How does a binder grip a surface where greasy side chains lie among charged ones? This site on a MoaD/ThiS family protein from a Clostridia bacterium is mostly loops, with methionine, leucine and phenylalanine interspersed with acidic and basic residues. Covering nonpolar groups generally helps binding, but taking water away from a charge is costly unless a polar partner replaces it.

The target sequence is: MACFYYSLKTYSAEGSFNIEGKLVLPVQDITLEDFLKEISKKLGEDLNLVSADHGDHLILVNKMRVDWEREKKMLLFDGDQLVWIAPPFGG

The starting binder, a nanobody of 116 residues, is: QVQLQESGGGLVQAGGSLRLSCAASGNISIIRGMGWYRQAPGKEREFVAGISRRITVYADSVKGRFTISRDNAKNTVYLQMNSLKPEDTAVYYCAANLRGQPLPYWGQGTQVTVSS

This is the structural model for those sequences.
């Protein structure tokens, strides 16, 4: 079993919020895109639609910025932490 | 402590092939996975391929052309690059994910140049 951590942050004209959590999975590694799919299933939200097409989100893995389109296939391991930040609101 | 030694870069014509090697030494028992990244001049680093005990993974831009593999007896990971294109030109970095360390350990990089 491996433990993977996440923090999902959104900002809007009405304010901001942060959802933190962890997933305990029977695998020792998972791709970034599959981890996001697992988070989406847990939360009942489709985070992949927002992230996959636009690259507008700021994504950190262990405090390192990653680019979704170039790096979504990267592997995460036990203890890794994802921070996912929605883009600033538009005008 | 882990050391990574990259080799195999060079100049090649479009359509050609190269094989990169990354030999790991030292405390290799803590390596959880290894991979290749690349960085072209003026661009951000991008993921190319990764390998763990369980799976291999590839960036969409190289899938079907590049193959990552491992020789456990030599503690070496290879990147076979076929059907090379000028846009594959970059410095290629070997990276290792280490147990107990959140940041990857990076090699020094090897230049791959694909001419048209």
């Amino acid at each position: 079993m491996a433990c993977f951590y996440y923090s999902l942050k959104t900002y809007s004209a009405e304010g901001s919020f942060n959802i933190e959590g962890k997933l305990v999975l029977p695998v020792q590694d998972i791709t970034l895109e599959d981890f996001l799919k697992e988070i989406s299933k847990k939360l009942g939200e489709d985070l992949n639609l927002v992230s996959a097409d636009h690259g507008d989100h700021l994504i950190l893995v262990n405090k390192m910025r990653v680019d979704w389109e170039r790096e979504k296939k990267m592997l995460l391991f036990d203890g890794d932490q994802l921070v996912w930040i929605a883009p600033p609101f538009g005008g | 402590q882990v050391q990574l030694q990259e080799s195999g870069g060079g100049l090649v014509q479009a359509g050609g092939s190269l094989r990169l090697s990354c030999a790991a030494s030292g405390n290799i028992s803590i390596i959880r996975g290894m991979g290749w990244y690349r960085q072209a001049p003026g661009k951000e680093r991008e993921f190319v391929a990764g390998i763990s005990r369980r799976i291999t993974v590839y960036a969409d831009s190289v899938k079907g052309r590049f193959t990552i593999s491992r020789d456990n007896a030599k503690n070496t990971v290879y990147l076979q690059m076929n059907s090379l294109k000028p846009e594959d030109t970059a410095v290629y970095y070997c990276a290792a994910n280490l147990r107990g360390q959140p940041l990857p350990y990076w090699g020094q990089g090897t230049q791959v140049t694909v001419s048209s």

None of these binders has been made or tested, and every structure and outcome here is computed. Residues are numbered sequentially along each chain, not by an antibody scheme. Each design is compared with the parent sequence, meaning the best one so far.

## Design 1: Val57Gln

Q: Would you expect Val57Gln, in the binder's CDR2 loop, to loosen its hold on the target?

A: Yes, the predicted hold loosens sharply. Val57 rests against target Leu75, and with glutamine there, no reliable binding arrangement emerges. A longer, polar side chain probably suits this nonpolar contact poorly.

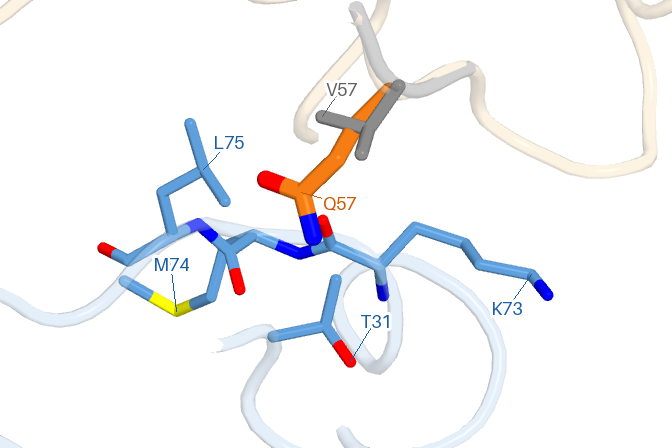
Val57Gln is overlaid on the parent's pose, with the old side chain gray, the new one orange, and target Thr31, Lys73, Met74 and Leu75 blue. The close-ups each come from a single predicted structure, whose polar contacts are dashed; only those that persist from model to model count as bonds in the text.

## Design 2: Ile55Gln

Q: What happens to affinity when Ile55Gln is introduced into CDR2?

A: Predicted affinity rises. Isoleucine only lies against target Leu75, whereas glutamine keeps that contact and adds a hydrogen bond to target Asp29. Its methylene groups and amide tip seem to suit a boundary between nonpolar and charged surface. This becomes the parent sequence.

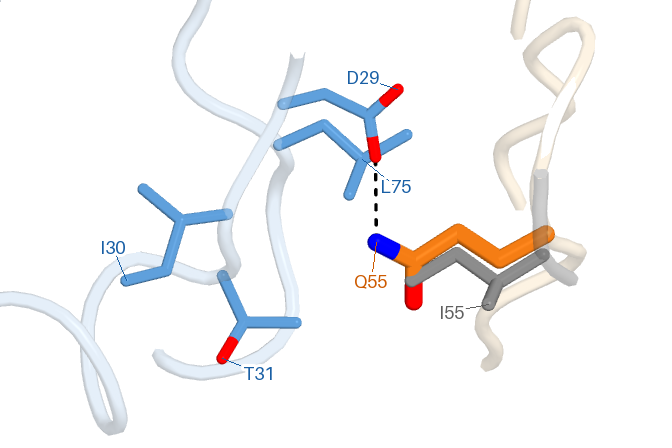
Ile55Gln is shown with target Asp29, Ile30, Thr31 and Leu75.

## Design 3: Arg54Gln, Val57Lys, Tyr58Phe

Q: What is the verdict on Arg54Gln, Val57Lys and Tyr58Phe together in CDR2?

A: Strongly detrimental in the prediction, with no convincing complex. In the parent, Arg54 forms a salt bridge with target Asp29, Val57 meets target Leu75, and Tyr58 grazes target Lys73. Lysine at 57 is a plausible culprit, given design 1, but the three effects cannot be separated.

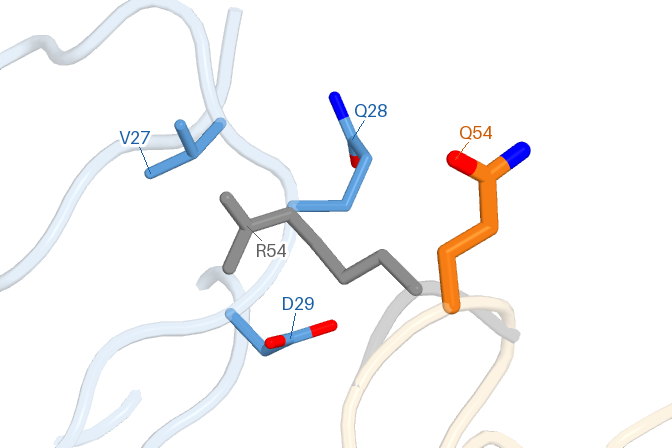
Arg54Gln is overlaid on the parent's pose beside target Val27, Gln28 and Asp29.

## Design 4: Arg32Gln

Q: Is Arg32Gln, in CDR1, favourable or unfavourable for binding?

A: Neither; it is predicted to be neutral. Glutamine keeps the contact with target Phe77 but gives up a salt bridge to target Asp80 and a hydrogen bond to the backbone of target Asp78. Those bonds may only just repay the cost of dehydrating and immobilizing arginine. The parent sequence stays.

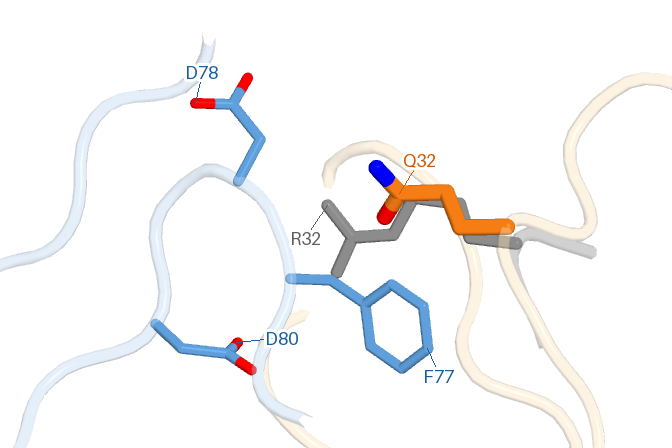
Arg32Gln is shown with target Phe77, Asp78 and Asp80.

## Design 5: Arg32Gln, Arg54Phe, Pro104Ile

Q: Is the binder worse than its parent after Arg32Gln, Arg54Phe and Pro104Ile, one replacement in each CDR?

A: No, it is predicted to bind better. Gln32 again keeps only target Phe77. Phe54 lies against target Gln28 and Asp29, giving up arginine's salt bridge and hydrogen bond to Asp29 and its contact with target Val27. Ile104, like proline, meets target Met64.

Elsewhere, binder Leu103 leaves Met64 while binder Arg45 reaches it, binder Tyr37 meets target Glu71, and binder Glu44 comes near the like charge of target Asp67. Better packing may outweigh the lost polar bonds, though this comparison credits no single replacement. All three enter the parent sequence.

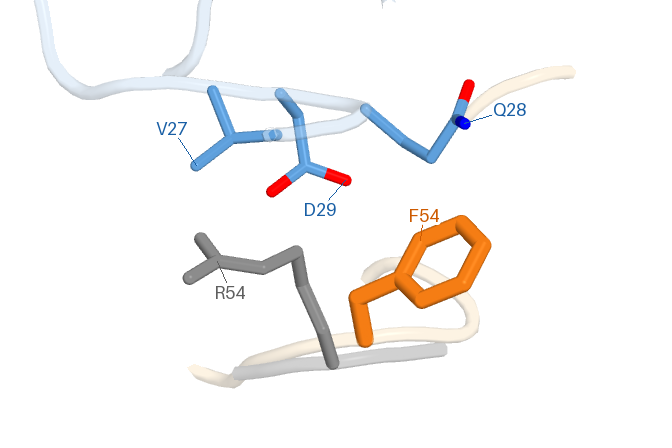
Arg54Phe is shown with target Val27, Gln28 and Asp29.

## Design 6: Gln55Lys, Val57Trp, Pro102Ser

Q: What do Gln55Lys and Val57Trp in CDR2, with Pro102Ser in CDR3, do to the strength of the complex?

A: They greatly weaken the modelled complex, leaving its arrangement uncertain. In the parent, Gln55 hydrogen-bonds to both backbone and side chain of target Asp29, Val57 meets target Leu75, and Pro102 brushes target Asn62. Lysine may fail to reproduce the amide's bonds, and tryptophan may be too bulky for valine's place.

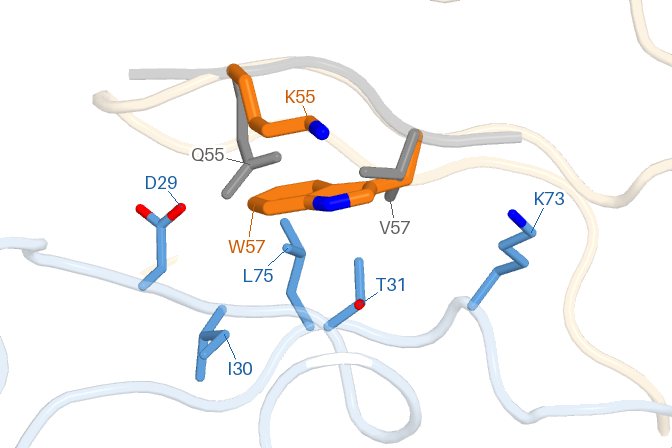
Val57Trp and Gln55Lys are overlaid on the parent's pose near target Asp29, Lys73 and Leu75.

## Design 7: Ser52Asn, Phe54Ile

Q: Would you expect Ser52Asn and Phe54Ile, both in CDR2, to loosen the hold?

A: Yes, the computed hold is far looser, and the binder cannot be placed with confidence. Ser52 hydrogen-bonds to target Asp29 while touching target Phe77, so the larger asparagine may not fit. Branched isoleucine may also cover target Gln28 and Asp29 less well than a flat ring.

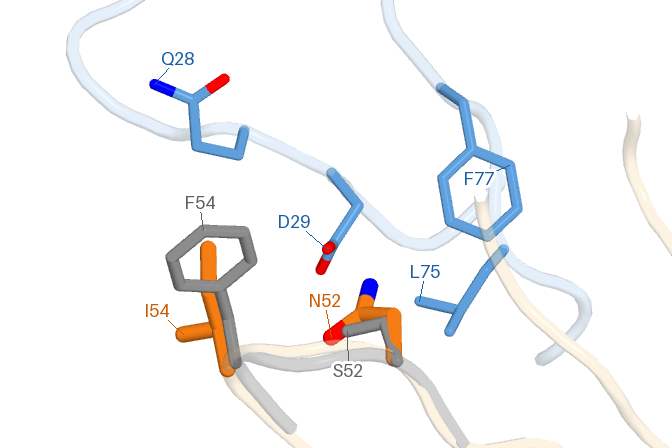
Ser52Asn and Phe54Ile are overlaid on the parent's pose near target Gln28, Asp29, Leu75 and Phe77.

## Design 8: Ser52Tyr, Phe54Trp, Pro102Phe

Q: What is the verdict on Ser52Tyr and Phe54Trp in CDR2, plus Pro102Phe in CDR3?

A: Highly detrimental to predicted binding, with no dependable complex to inspect. All three add bulk, where the parent meets target Asp29 and Phe77, Gln28 and Asp29, and Asn62, respectively. Crowding is a reasonable guess, but its location is unresolved.

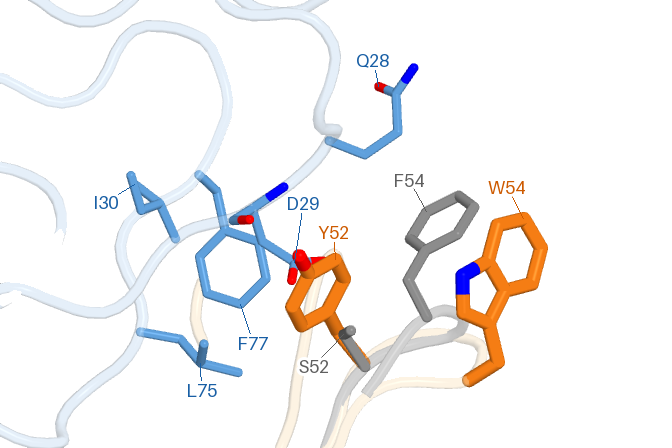
Ser52Tyr and Phe54Trp are overlaid on the parent's pose near target Gln28, Asp29, Leu75 and Phe77.

## Design 9: Gln55Leu, Asn97Asp

Q: Are Gln55Leu in CDR2 and Asn97Asp in CDR3 favourable or unfavourable together?

A: They are predicted to be very unfavourable, and no clear binding mode remains. Leucine cannot make the hydrogen bonds that glutamine's amide offers target Asp29, and aspartate puts a charge where Asn97 lies against target Phe77. Either could contribute.

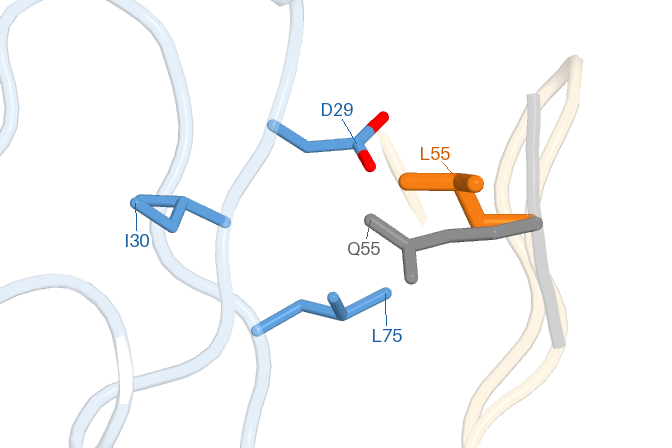
Gln55Leu is overlaid on the parent's pose beside target Asp29, Ile30 and Leu75.

## Design 10: Gln32Arg

Q: Is the binder worse than its parent after Gln32Arg restores the original CDR1 residue?

A: Yes, it is predicted to bind far worse. Arginine keeps target Phe77 and regains the salt bridge to target Asp80, but binder Arg45 loses both its contact with target Met64 and its hydrogen bond to the backbone of target Arg65.

The two residues are interchangeable in design 4, so glutamine's advantage depends on the surrounding sequence. With Phe54 and Ile104 present, arginine perhaps shifts the binder at the expense of its framework contacts.

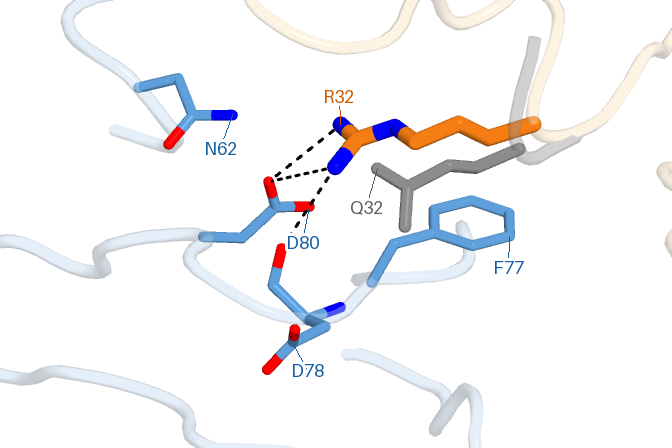
Gln32Arg is shown with target Asn62, Phe77, Asp78 and Asp80.

## Design 11: Pro102Thr

Q: What does Pro102Thr, in CDR3, do to the strength of the complex?

A: Nothing notable is predicted. Proline only skims target Asn62, while Thr102 settles against it and makes a backbone hydrogen bond. Binder Glu44, however, loses contact with target Arg70, which may cancel the gain. The parent sequence keeps proline.

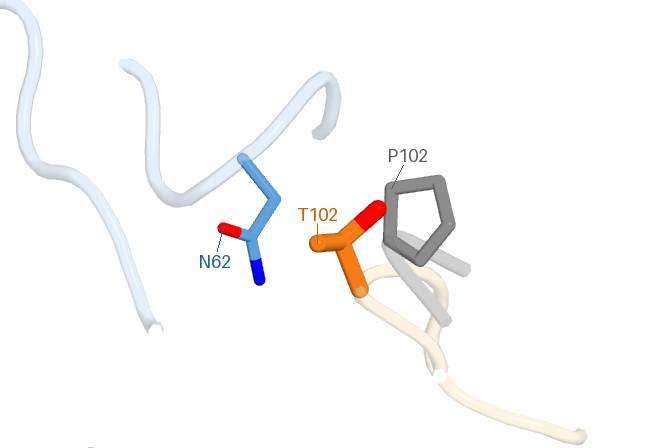
Pro102Thr is shown with target Asn62.

## Design 12: Phe54Pro, Tyr58Ser

Q: Would you expect Phe54Pro and Tyr58Ser, in CDR2, to loosen the hold?

A: Yes, the predicted hold is much weaker, without a trustworthy bound position. The pair removes one ring from target Gln28 and Asp29 and another that scarcely reaches target Lys73. Proline also restricts the backbone and might distort the loop beside binder Gln55.

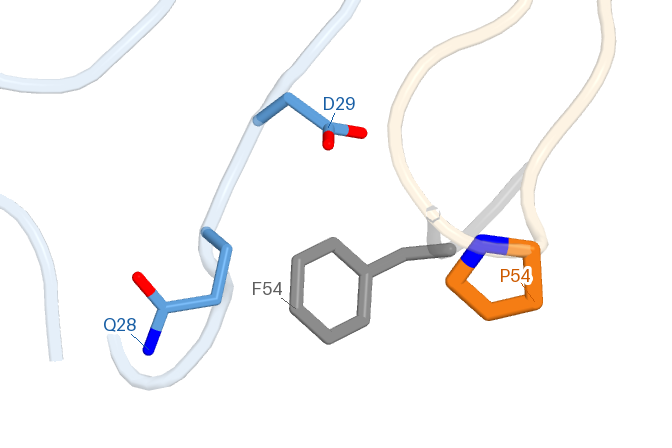
Phe54Pro is overlaid on the parent's pose beside target Gln28 and Asp29.

## Design 13: Phe54Asp

Q: What happens to affinity when Phe54Asp alone is introduced into CDR2?

A: Computed affinity falls steeply. A ring resting on target Gln28 and Asp29 gives way to a negative charge close to that of Asp29, so repulsion and lost packing are likely causes. The framework suffers too: binder Tyr37 leaves target Glu71, and target Arg70 loses its contact with binder Glu44 and its backbone hydrogen bond with binder Phe47.

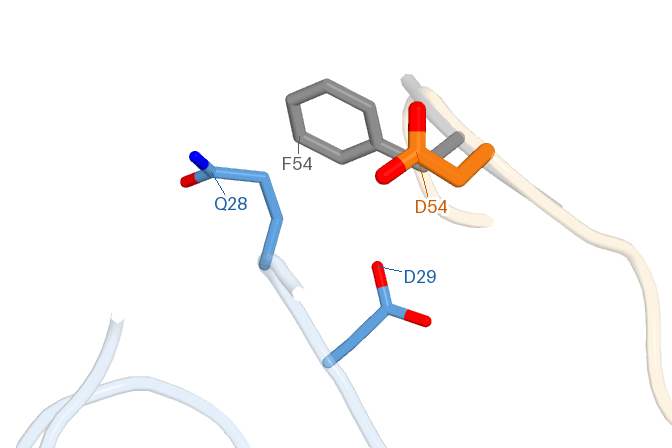
Phe54Asp is shown with target Gln28 and Asp29.

## Design 14: Ile51Glu, Ser52Asn

Q: What is the verdict on Ile51Glu with Ser52Asn in CDR2?

A: Severely detrimental, by prediction, with no credible bound arrangement. Ile51 hardly reaches target Leu75, so a charge there might instead disturb the binder's own packing. Asparagine again replaces the serine bonded to target Asp29. Every design that enlarges residue 52 fares badly, though none changes it alone.

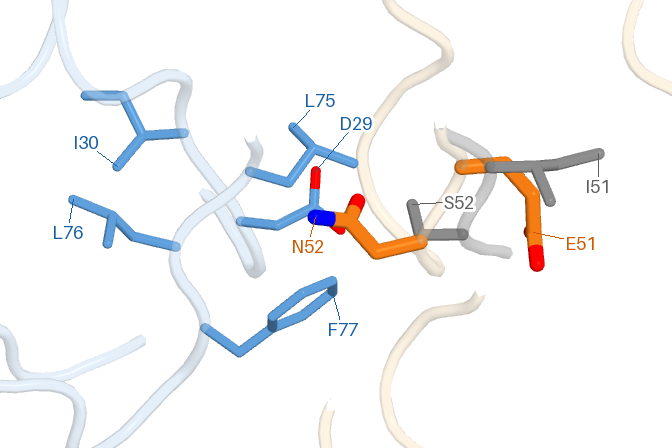
Ser52Asn and Ile51Glu are overlaid on the parent's pose near target Asp29, Leu75 and Phe77.

## Design 15: Gly33Leu

Q: Is Gly33Leu, in CDR1, favourable or unfavourable?

A: It is strongly unfavourable in the prediction, which yields no reliable complex. Gly33 makes only glancing contact with target Phe77, but light contact need not mean spare room. Leucine may collide with its neighbours or disfavour a backbone shape that glycine allows.

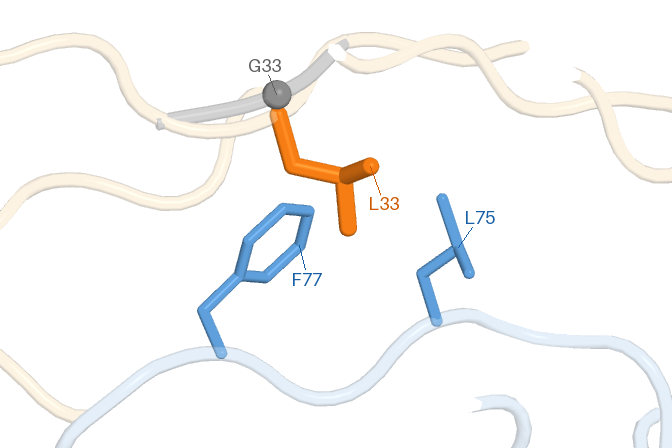
Gly33Leu is overlaid on the parent's pose beside target Leu75 and Phe77.

## Design 16: Arg53Pro, Tyr58Asp

Q: Is the binder worse than its parent after Arg53Pro and Tyr58Asp in CDR2?

A: No, it is expected to bind better. The contacts do not explain why: residue 53 has no persistent target partner before or after, residue 58 still only grazes target Lys73, and binder Ser52 loses its contact with target Phe77. Proline might steady the loop, or aspartate might attract Lys73 from a distance. Both replacements are carried forward.

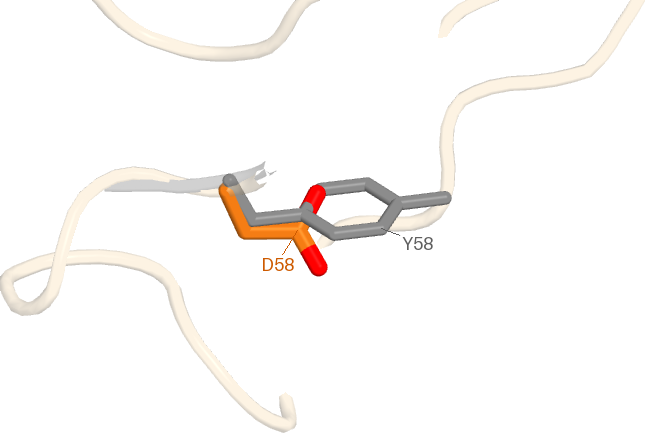
Tyr58Asp is shown with no target residue near enough to draw.

## The resulting binder

Design 16 is the best overall, combining Arg32Gln, Arg53Pro, Arg54Phe, Ile55Gln, Tyr58Asp and Pro104Ile. It is predicted to bind far better than the starting nanobody, with moderate confidence in the modelled interface.

Its sequence is: QVQLQESGGGLVQAGGSLRLSCAASGNISIIQGMGWYRQAPGKEREFVAGISPFQTVDADSVKGRFTISRDNAKNTVYLQMNSLKPEDTAVYYCAANLRGQPLIYWGQGTQVTVSS

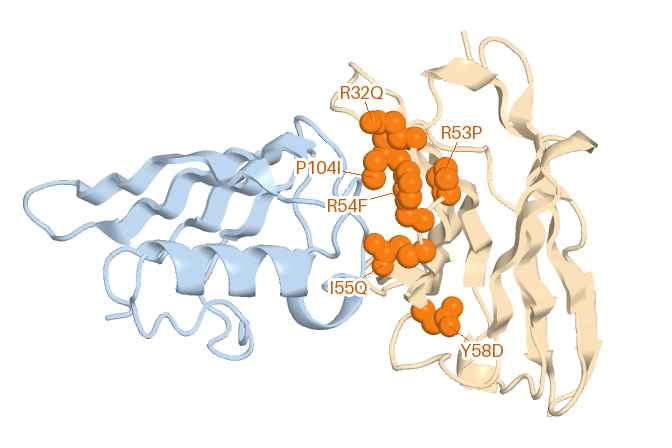
The whole final complex has the target pale blue, the binder pale orange, and side chains that differ from the start as orange spheres.

## What this target wants

In CDR2, the predictions favour glutamine at binder position 55, where it hydrogen-bonds to target Asp29 while covering target Leu75, and a compact nonpolar valine at 57, also against Leu75. A small serine at 52 and phenylalanine at 54 appear to suit target Asp29 and Gln28, respectively, though much of that evidence comes from combined replacements.

Around target Phe77, they favour binder Gly33 and, in the improved sequence, neutral Gln32, with Asn97 retained alongside. Binder Ile104 and Arg45 cover target Met64, binder Pro102 meets target Asn62, and framework residues 44 to 47 engage target Arg70, Glu71, Lys73 and Met74. Binder Ile104, Pro53 and Asp58 have support only as parts of combinations.

The predictions argue against a negative charge at binder position 54, long polar side chains at 57, and added bulk at 33 and probably at 52. They also favour judging the interface as a whole, since a salt bridge gained in one loop can come with framework contacts lost elsewhere.